The target was an FeS cluster biogenesis domain-containing protein.

Target sequence: MVVVKMSDNLFLEVQPEVFKQVPRLKDGFLLTLNDGSNQFSSAEGCCMIGDHFLLVSTQNYIPAYDLTIPCEEATVKTSEYDTTFINGHLVLEVTPSNQTIRLKNESGILDSNVQVYFDSSDAS

Starting minibinder: SLLPLIAAVAITIIAAAAEVGLMNKEVRKILKKAMRSVRKLIRMAEKYEKEKEGLDPDERSYRRNKIIIRAPRLMLRTVEKIRKIKNR

Predicted starting complex, target first:
Amino acid sequence: MVVVKMSDNLFLEVQPEVFKQVPRLKDGFLLTLNDGSNQFSSAEGCCMIGDHFLLVSTQNYIPAYDLTIPCEEATVKTSEYDTTFINGHLVLEVTPSNQTIRLKNESGILDSNVQVYFDSSDAS
Amino acid sequence: SLLPLIAAVAITIIAAAAEVGLMNKEVRKILKKAMRSVRKLIRMAEKYEKEKEGLDPDERSYRRNKIIIRAPRLMLRTVEKIRKIKNR
């Protein structure tokens, strides 16, 4: 039997400064969108254009987020929906001048203000 | 140019709406909102094309990628809403 990764050509590098700013990400997180497509999105339920990428700090199993993004620094998962918006060598880094987290790949900056959500065990 | 991508999104949304039926009031409301968002994406693309030569590389890539990400997202979410009406 052959196990085939669903994240072909996709891997994530997380710069140390990101973990300094948000230590909980070391314990695992989801890479998704702050666009109202999931239970973690801030505010806006019906925004047709959306907002930013979202890092969900969680160790909980969430069925829609069953795809693993290869990452040496942490366990990172995503959903099939989210994979349509990312590809290649992803990098999360902190912009020193304003302390924002940005996401980039070979095409450049994908998001200059990545958001973070802290999930809890009783956030049902 | 990013306009062909946005046009494909608009065509896909319109086709989904027509399949469910444009006589349906809810479909027309969803379509109207979606077309406003399409128009906004077009203005962003036109502004990007007009201004891109004066942007530094990071800002250029961010503006371009914002459209590339948001246009398919608008399409997928809008089609999903329309399909829910068909499945009632």

All structures and outcomes here were computed, and none was confirmed by experiment.

Here's what R70->E did to the binder in the first trial: it sharply lowered predicted affinity. R70, on the binder's third helix, had rested against target I49 and hydrogen-bonded to the backbone of target D51. With glutamate there, the binder could not be placed reliably, perhaps because the new negative charge repelled D51. The starting design remained the parent, meaning the best design so far.

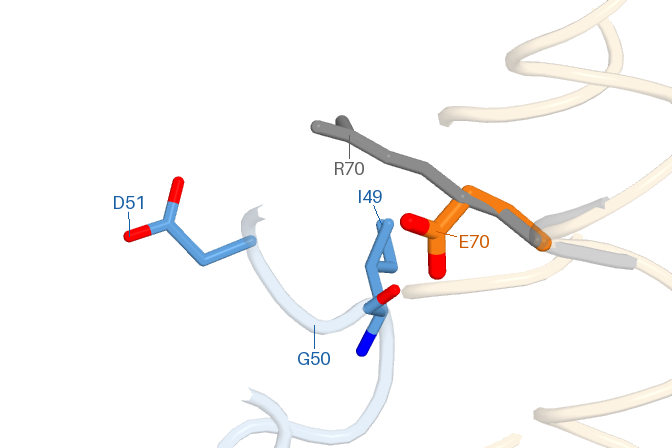
R70->E laid onto the parent's pose, with the old side chain in gray, the new one in orange and target I49, G50 and D51 in blue. Here and below, any dashes link polar atoms that lie close in one sampled model; the discussion ignores those that don't recur across predictions.

Think of Y62->L as an upgrade to predicted binding. The tyrosine, earlier in the same helix, had lain against target loop residues I109, L110, D111 and S112, and leucine kept all but L110. Further along, binder R73 gained contact with target I49 and a hydrogen bond to the G50 backbone, while binder R70 lost its backbone bond to target D51. The smaller side chain may have let the helix settle differently. This variant became the parent.

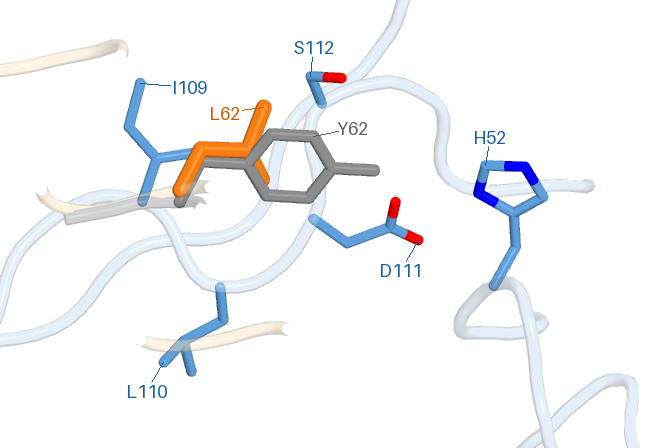
Y62->L beside target H52, I109, L110, D111 and S112.

When R70->Q was applied, modelled binding weakened. In the new parent, R70 formed a salt bridge with target D51, which neutral glutamine could only touch. Binder R73 and L74 also lost contact with target I49, and R73 lost its bond to the target's G50 backbone. The positive charge seemed to matter.

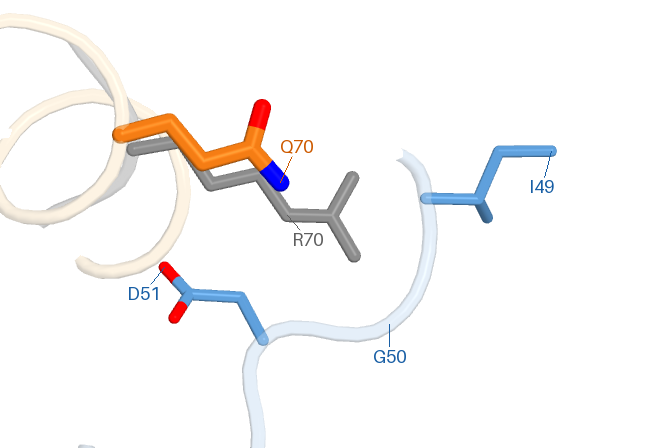
R70->Q beside target I49, G50 and D51.

The R64->K variant showed much poorer predicted binding and had no dependable placement. R64, also on helix 3, had only grazed target S107, and lysine preserved its charge, so the contacts did not explain a loss this large.

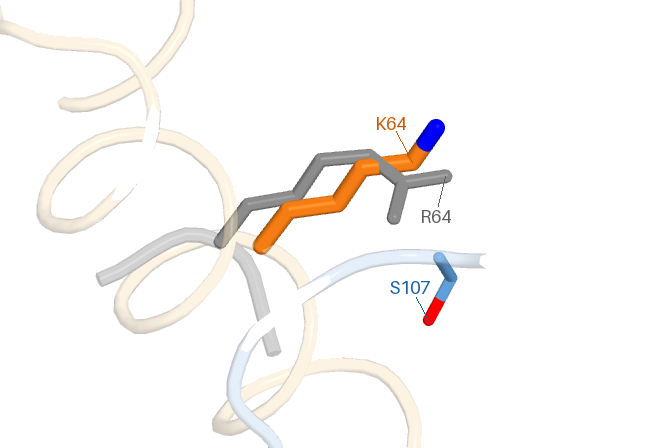
R64->K next to target S107.

Here's what I69->W did: it cut predicted affinity steeply. I69, midway along the binding helix, had nestled against target F53 and F85, an aromatic pair contributed by a strand and a helix. The variant gave no trustworthy complex, possibly because tryptophan's broad ring could not fit where isoleucine had.

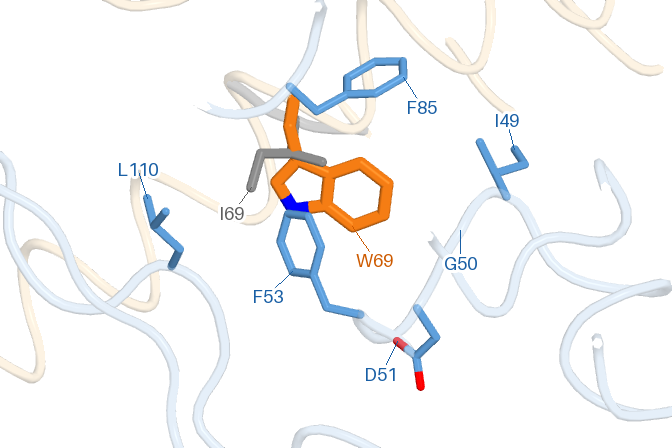
I69->W laid onto the parent's pose, among target I49, G50, D51, F53, F85 and L110.

R73->F amounted to a large downgrade in computed binding. One turn beyond binder I69, the arginine had touched target D35, I49, G50 and F85 and hydrogen-bonded to the G50 backbone. Phenylalanine could not make that bond, and its rigid ring may have been the wrong shape, though the variant's placement was too uncertain to tell.

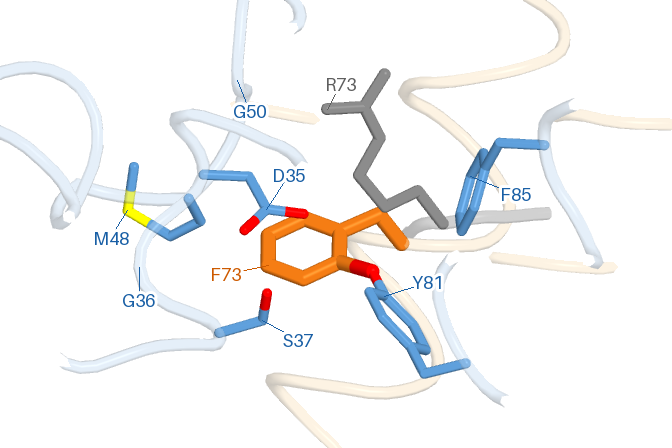
R73->F among target D35, G36, S37, M48, G50, Y81 and F85.

With L76->F applied, predicted binding stayed about the same. The leucine, further along helix 3, had only brushed target Y81, T84 and F85, and phenylalanine made fuller contact with them. However, binder R73 and L74 lost touch with target I49, which may have offset the gain. The mutation was not carried forward.

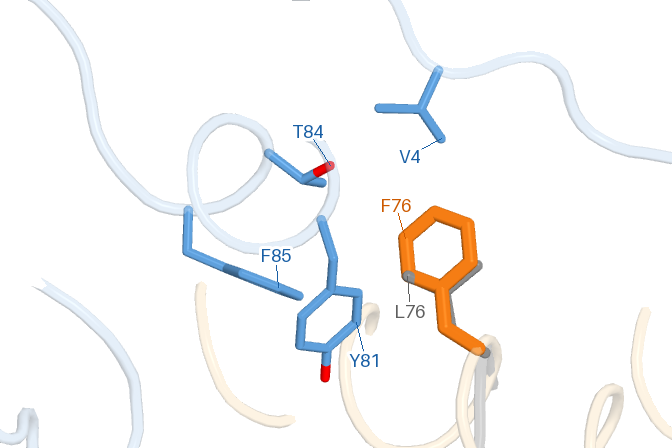
L76->F near target V4, Y81, T84 and F85.

The R70->F variant showed poorer modelled binding. The ring lay against target L33 and D51 but gave up the salt bridge to D51. Binder D58 also lost its salt bridge to target R102, and binder R73 let go of target I49 and G50. New interactions from binder L41 to target I49, and from binder R73 and R77 to target D35, apparently did not compensate. Like glutamate and glutamine, phenylalanine pointed to a preference for positive charge here.

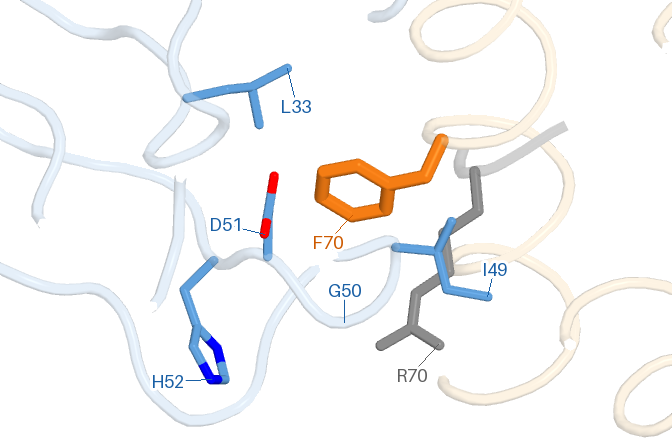
R70->F beside target L33, I49, G50, D51 and H52.

Here's what I69->V did to predicted affinity: it lowered it drastically. Valine was just one carbon smaller than the isoleucine that had met target F53 and F85, yet no reliable binding arrangement emerged. Reaching those rings may have required isoleucine's full length.

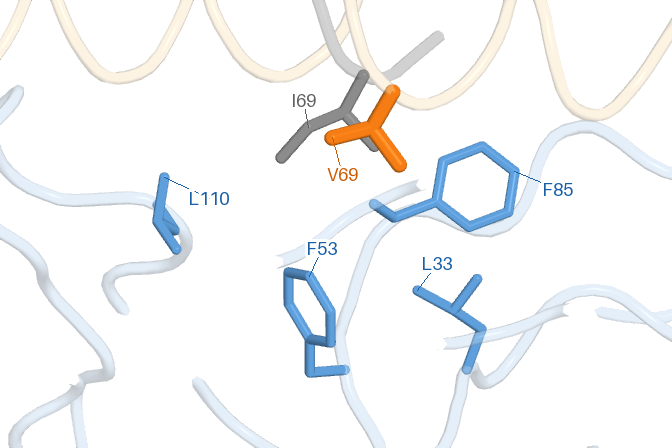
I69->V among target L33, F53, F85 and L110.

Think of I69->T as a severe downgrade to predicted binding, again with no convincing placement. Threonine resembled valine in shape and added a hydroxyl, probably a poor partner for the oily faces of target F53 and F85. The parent still carried only Y62->L.

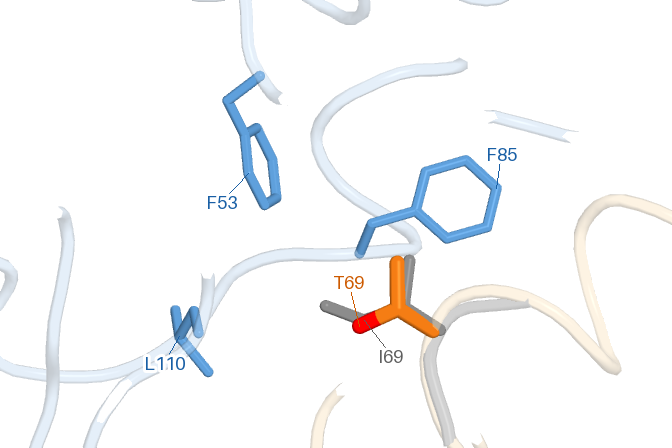
I69->T laid onto the parent's pose, near target F53, F85 and L110.

When R73->I was applied, computed binding strengthened. Isoleucine kept contact with target D35, G50 and F85, gave up I49 and the G50 hydrogen bond, and reached L33 on a target strand. Binder R64 also gained a hydrogen bond to the backbone of target S107. Arginine's charge and hydrogen bond were therefore dispensable, and the contrast with phenylalanine suggested that a compact, branched hydrophobe fitted better than a flat ring. Y62->L/R73->I became the parent.

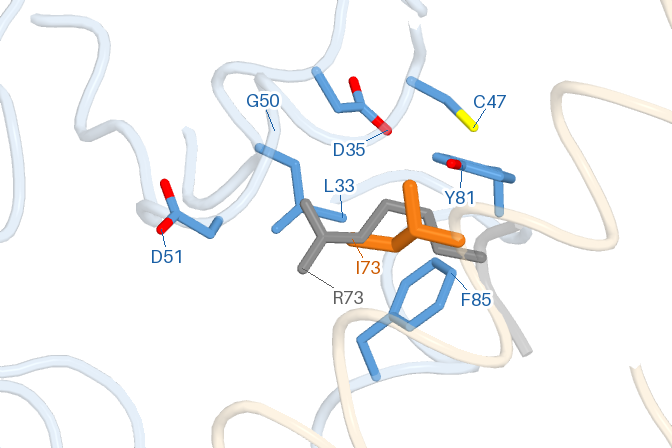
R73->I among target L33, D35, C47, G50, D51, Y81 and F85.

The S61->Y variant showed far weaker predicted binding. The serine, early in helix 3, had sat against target G108 and hydrogen-bonded to the I109 backbone. Such a close approach to the loop probably left no room for tyrosine, and the variant could not be positioned with confidence.

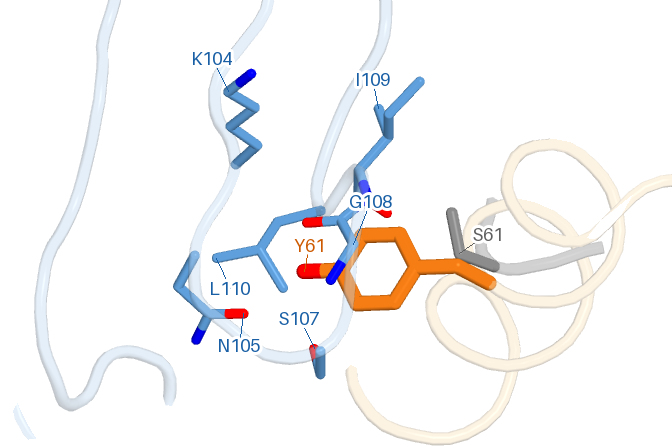
S61->Y laid onto the parent's pose, beside target K104, N105, S107, G108, I109 and L110.

Here's what the reversion L62->Y did: it greatly reduced modelled affinity. Leucine's contacts with target I109, D111 and S112 gave way to an uncertain placement. Tyrosine had sat on this same loop in the starting design, so its fit may have depended on the residue at binder position 73, although the contacts did not show how.

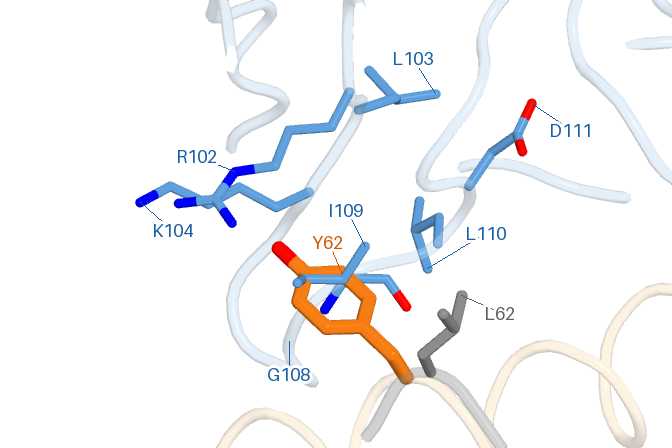
L62->Y laid onto the parent's pose, near target R102 to K104 and G108 to D111.

L62->P came out as a major downgrade to predicted binding. Whereas leucine had touched target I109, D111 and S112, proline ended up against C47, M48 and I49, with the binder seated differently. Lacking a backbone NH, proline may have distorted the part of the helix that held the original loop.

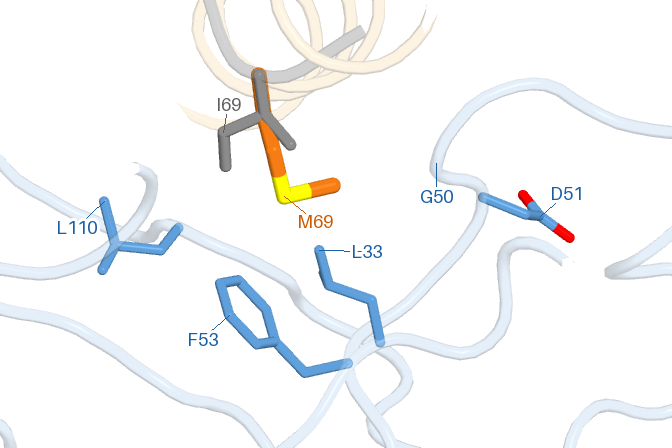
L62->P with the parent laid onto the variant's pose, beside target C47, M48 and I49.

When I69->M was applied, the modelled hold on the target weakened greatly. In this parent, I69 touched target F53 and L110. Methionine was hydrophobic and similar in size, yet yielded no credible complex. Together with the tryptophan, valine and threonine results, this suggested that both isoleucine's size and its branched shape mattered.

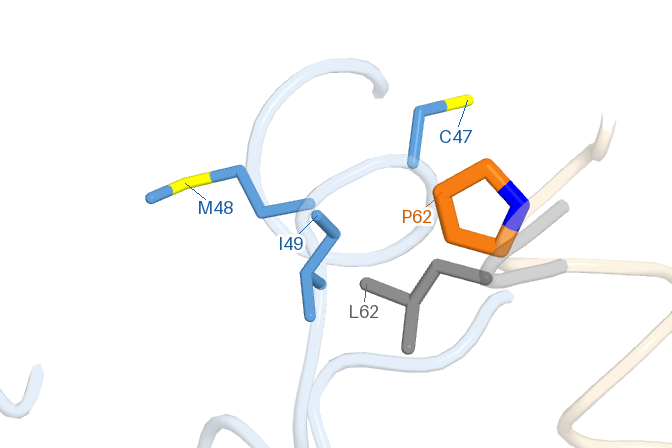
I69->M among target L33, G50, D51, F53 and L110.

The L76->S variant showed much poorer computed binding and no settled placement. L76 had leaned on target Y81 in this parent. Since phenylalanine had been tolerated earlier, the position seemed to need a sizeable nonpolar surface, which small, polar serine could not supply.

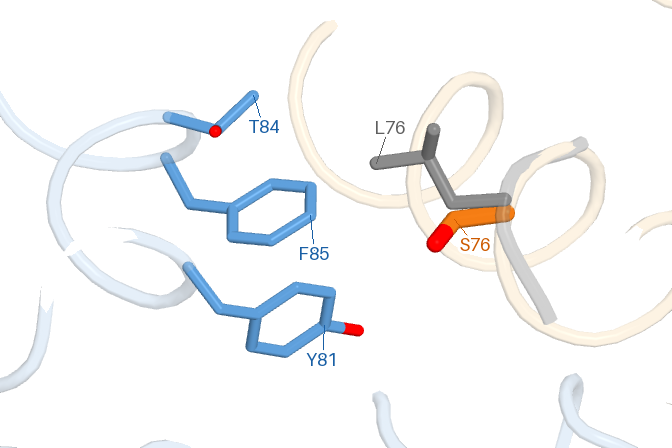
L76->S laid onto the parent's pose, near target Y81, T84 and F85.

Here's what P72->K did: it raised predicted affinity by a wide margin. Proline had touched target F85, and lysine kept that contact while adding a hydrogen bond to the backbone of target T84. Binder I69 traded target L110 for F85, binder L76 reached target T84, and binder R77 bonded to the target's D35 backbone. Removing a proline from within helix 3 may also have helped, but this trial could not separate that effect from lysine's own contribution. The mutation was carried into the parent.

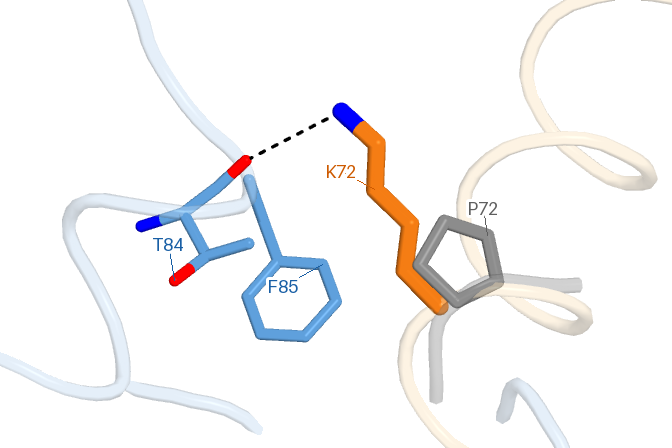
P72->K beside target T84 and F85.

Think of N65->F as a heavy downgrade to predicted binding. From the turn before binder I69, the asparagine had hydrogen-bonded to target S107 and the I109 backbone while touching L110. Phenylalanine's bulkier side chain could make neither bond, which probably explained why no reliable complex emerged. The parent was retained.

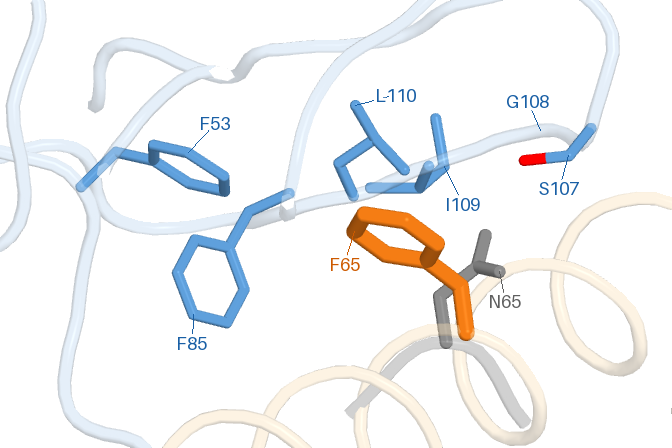
N65->F laid onto the parent's pose, among target F53, F85 and S107 to L110.

The best design overall was Y62->L/P72->K/R73->I, which had a confidently modelled interface and was predicted to bind far better than the start.

Final sequence: SLLPLIAAVAITIIAAAAEVGLMNKEVRKILKKAMRSVRKLIRMAEKYEKEKEGLDPDERSLRRNKIIIRAKILMLRTVEKIRKIKNR

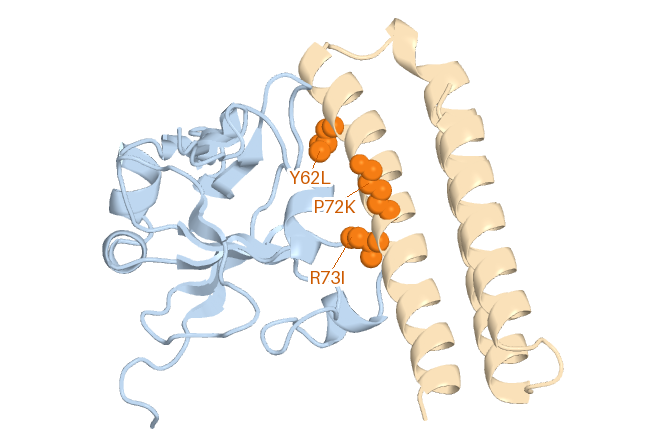
The whole final complex, with the target in pale blue, the binder in pale orange and the side chains changed from the start as orange spheres.

The predictions favored a binder whose third helix carried the interface. At its early end, binder D58 formed a salt bridge with target R102, while small, polar S61 and N65 hydrogen-bonded to the target loop around S107 and I109. Leucine suited binder position 62 best of the residues tried. In the middle, the predictions favored isoleucine at binder 69, against target F53 and F85, and at binder 73, against target L33 and F85, with lysine at 72 reaching the target's T84 backbone. Arginine was preferred at binder 70, beside the target's I49 to D51 loop, and for unclear reasons at 64. At the far end, binder 76 called for a substantial hydrophobe against the target's Y81 to F85 helix, while binder R77 bonded to the backbone of target D35 and G36.

The changes to avoid in the binder, according to the predictions, were the aromatic replacements tried at 61, 62, 65, 69 and 73, proline at 62 or 72, loss of the positive charge at 70, and a small polar residue at 76. Even conservative substitutions at 64 and 69 carried a large predicted cost.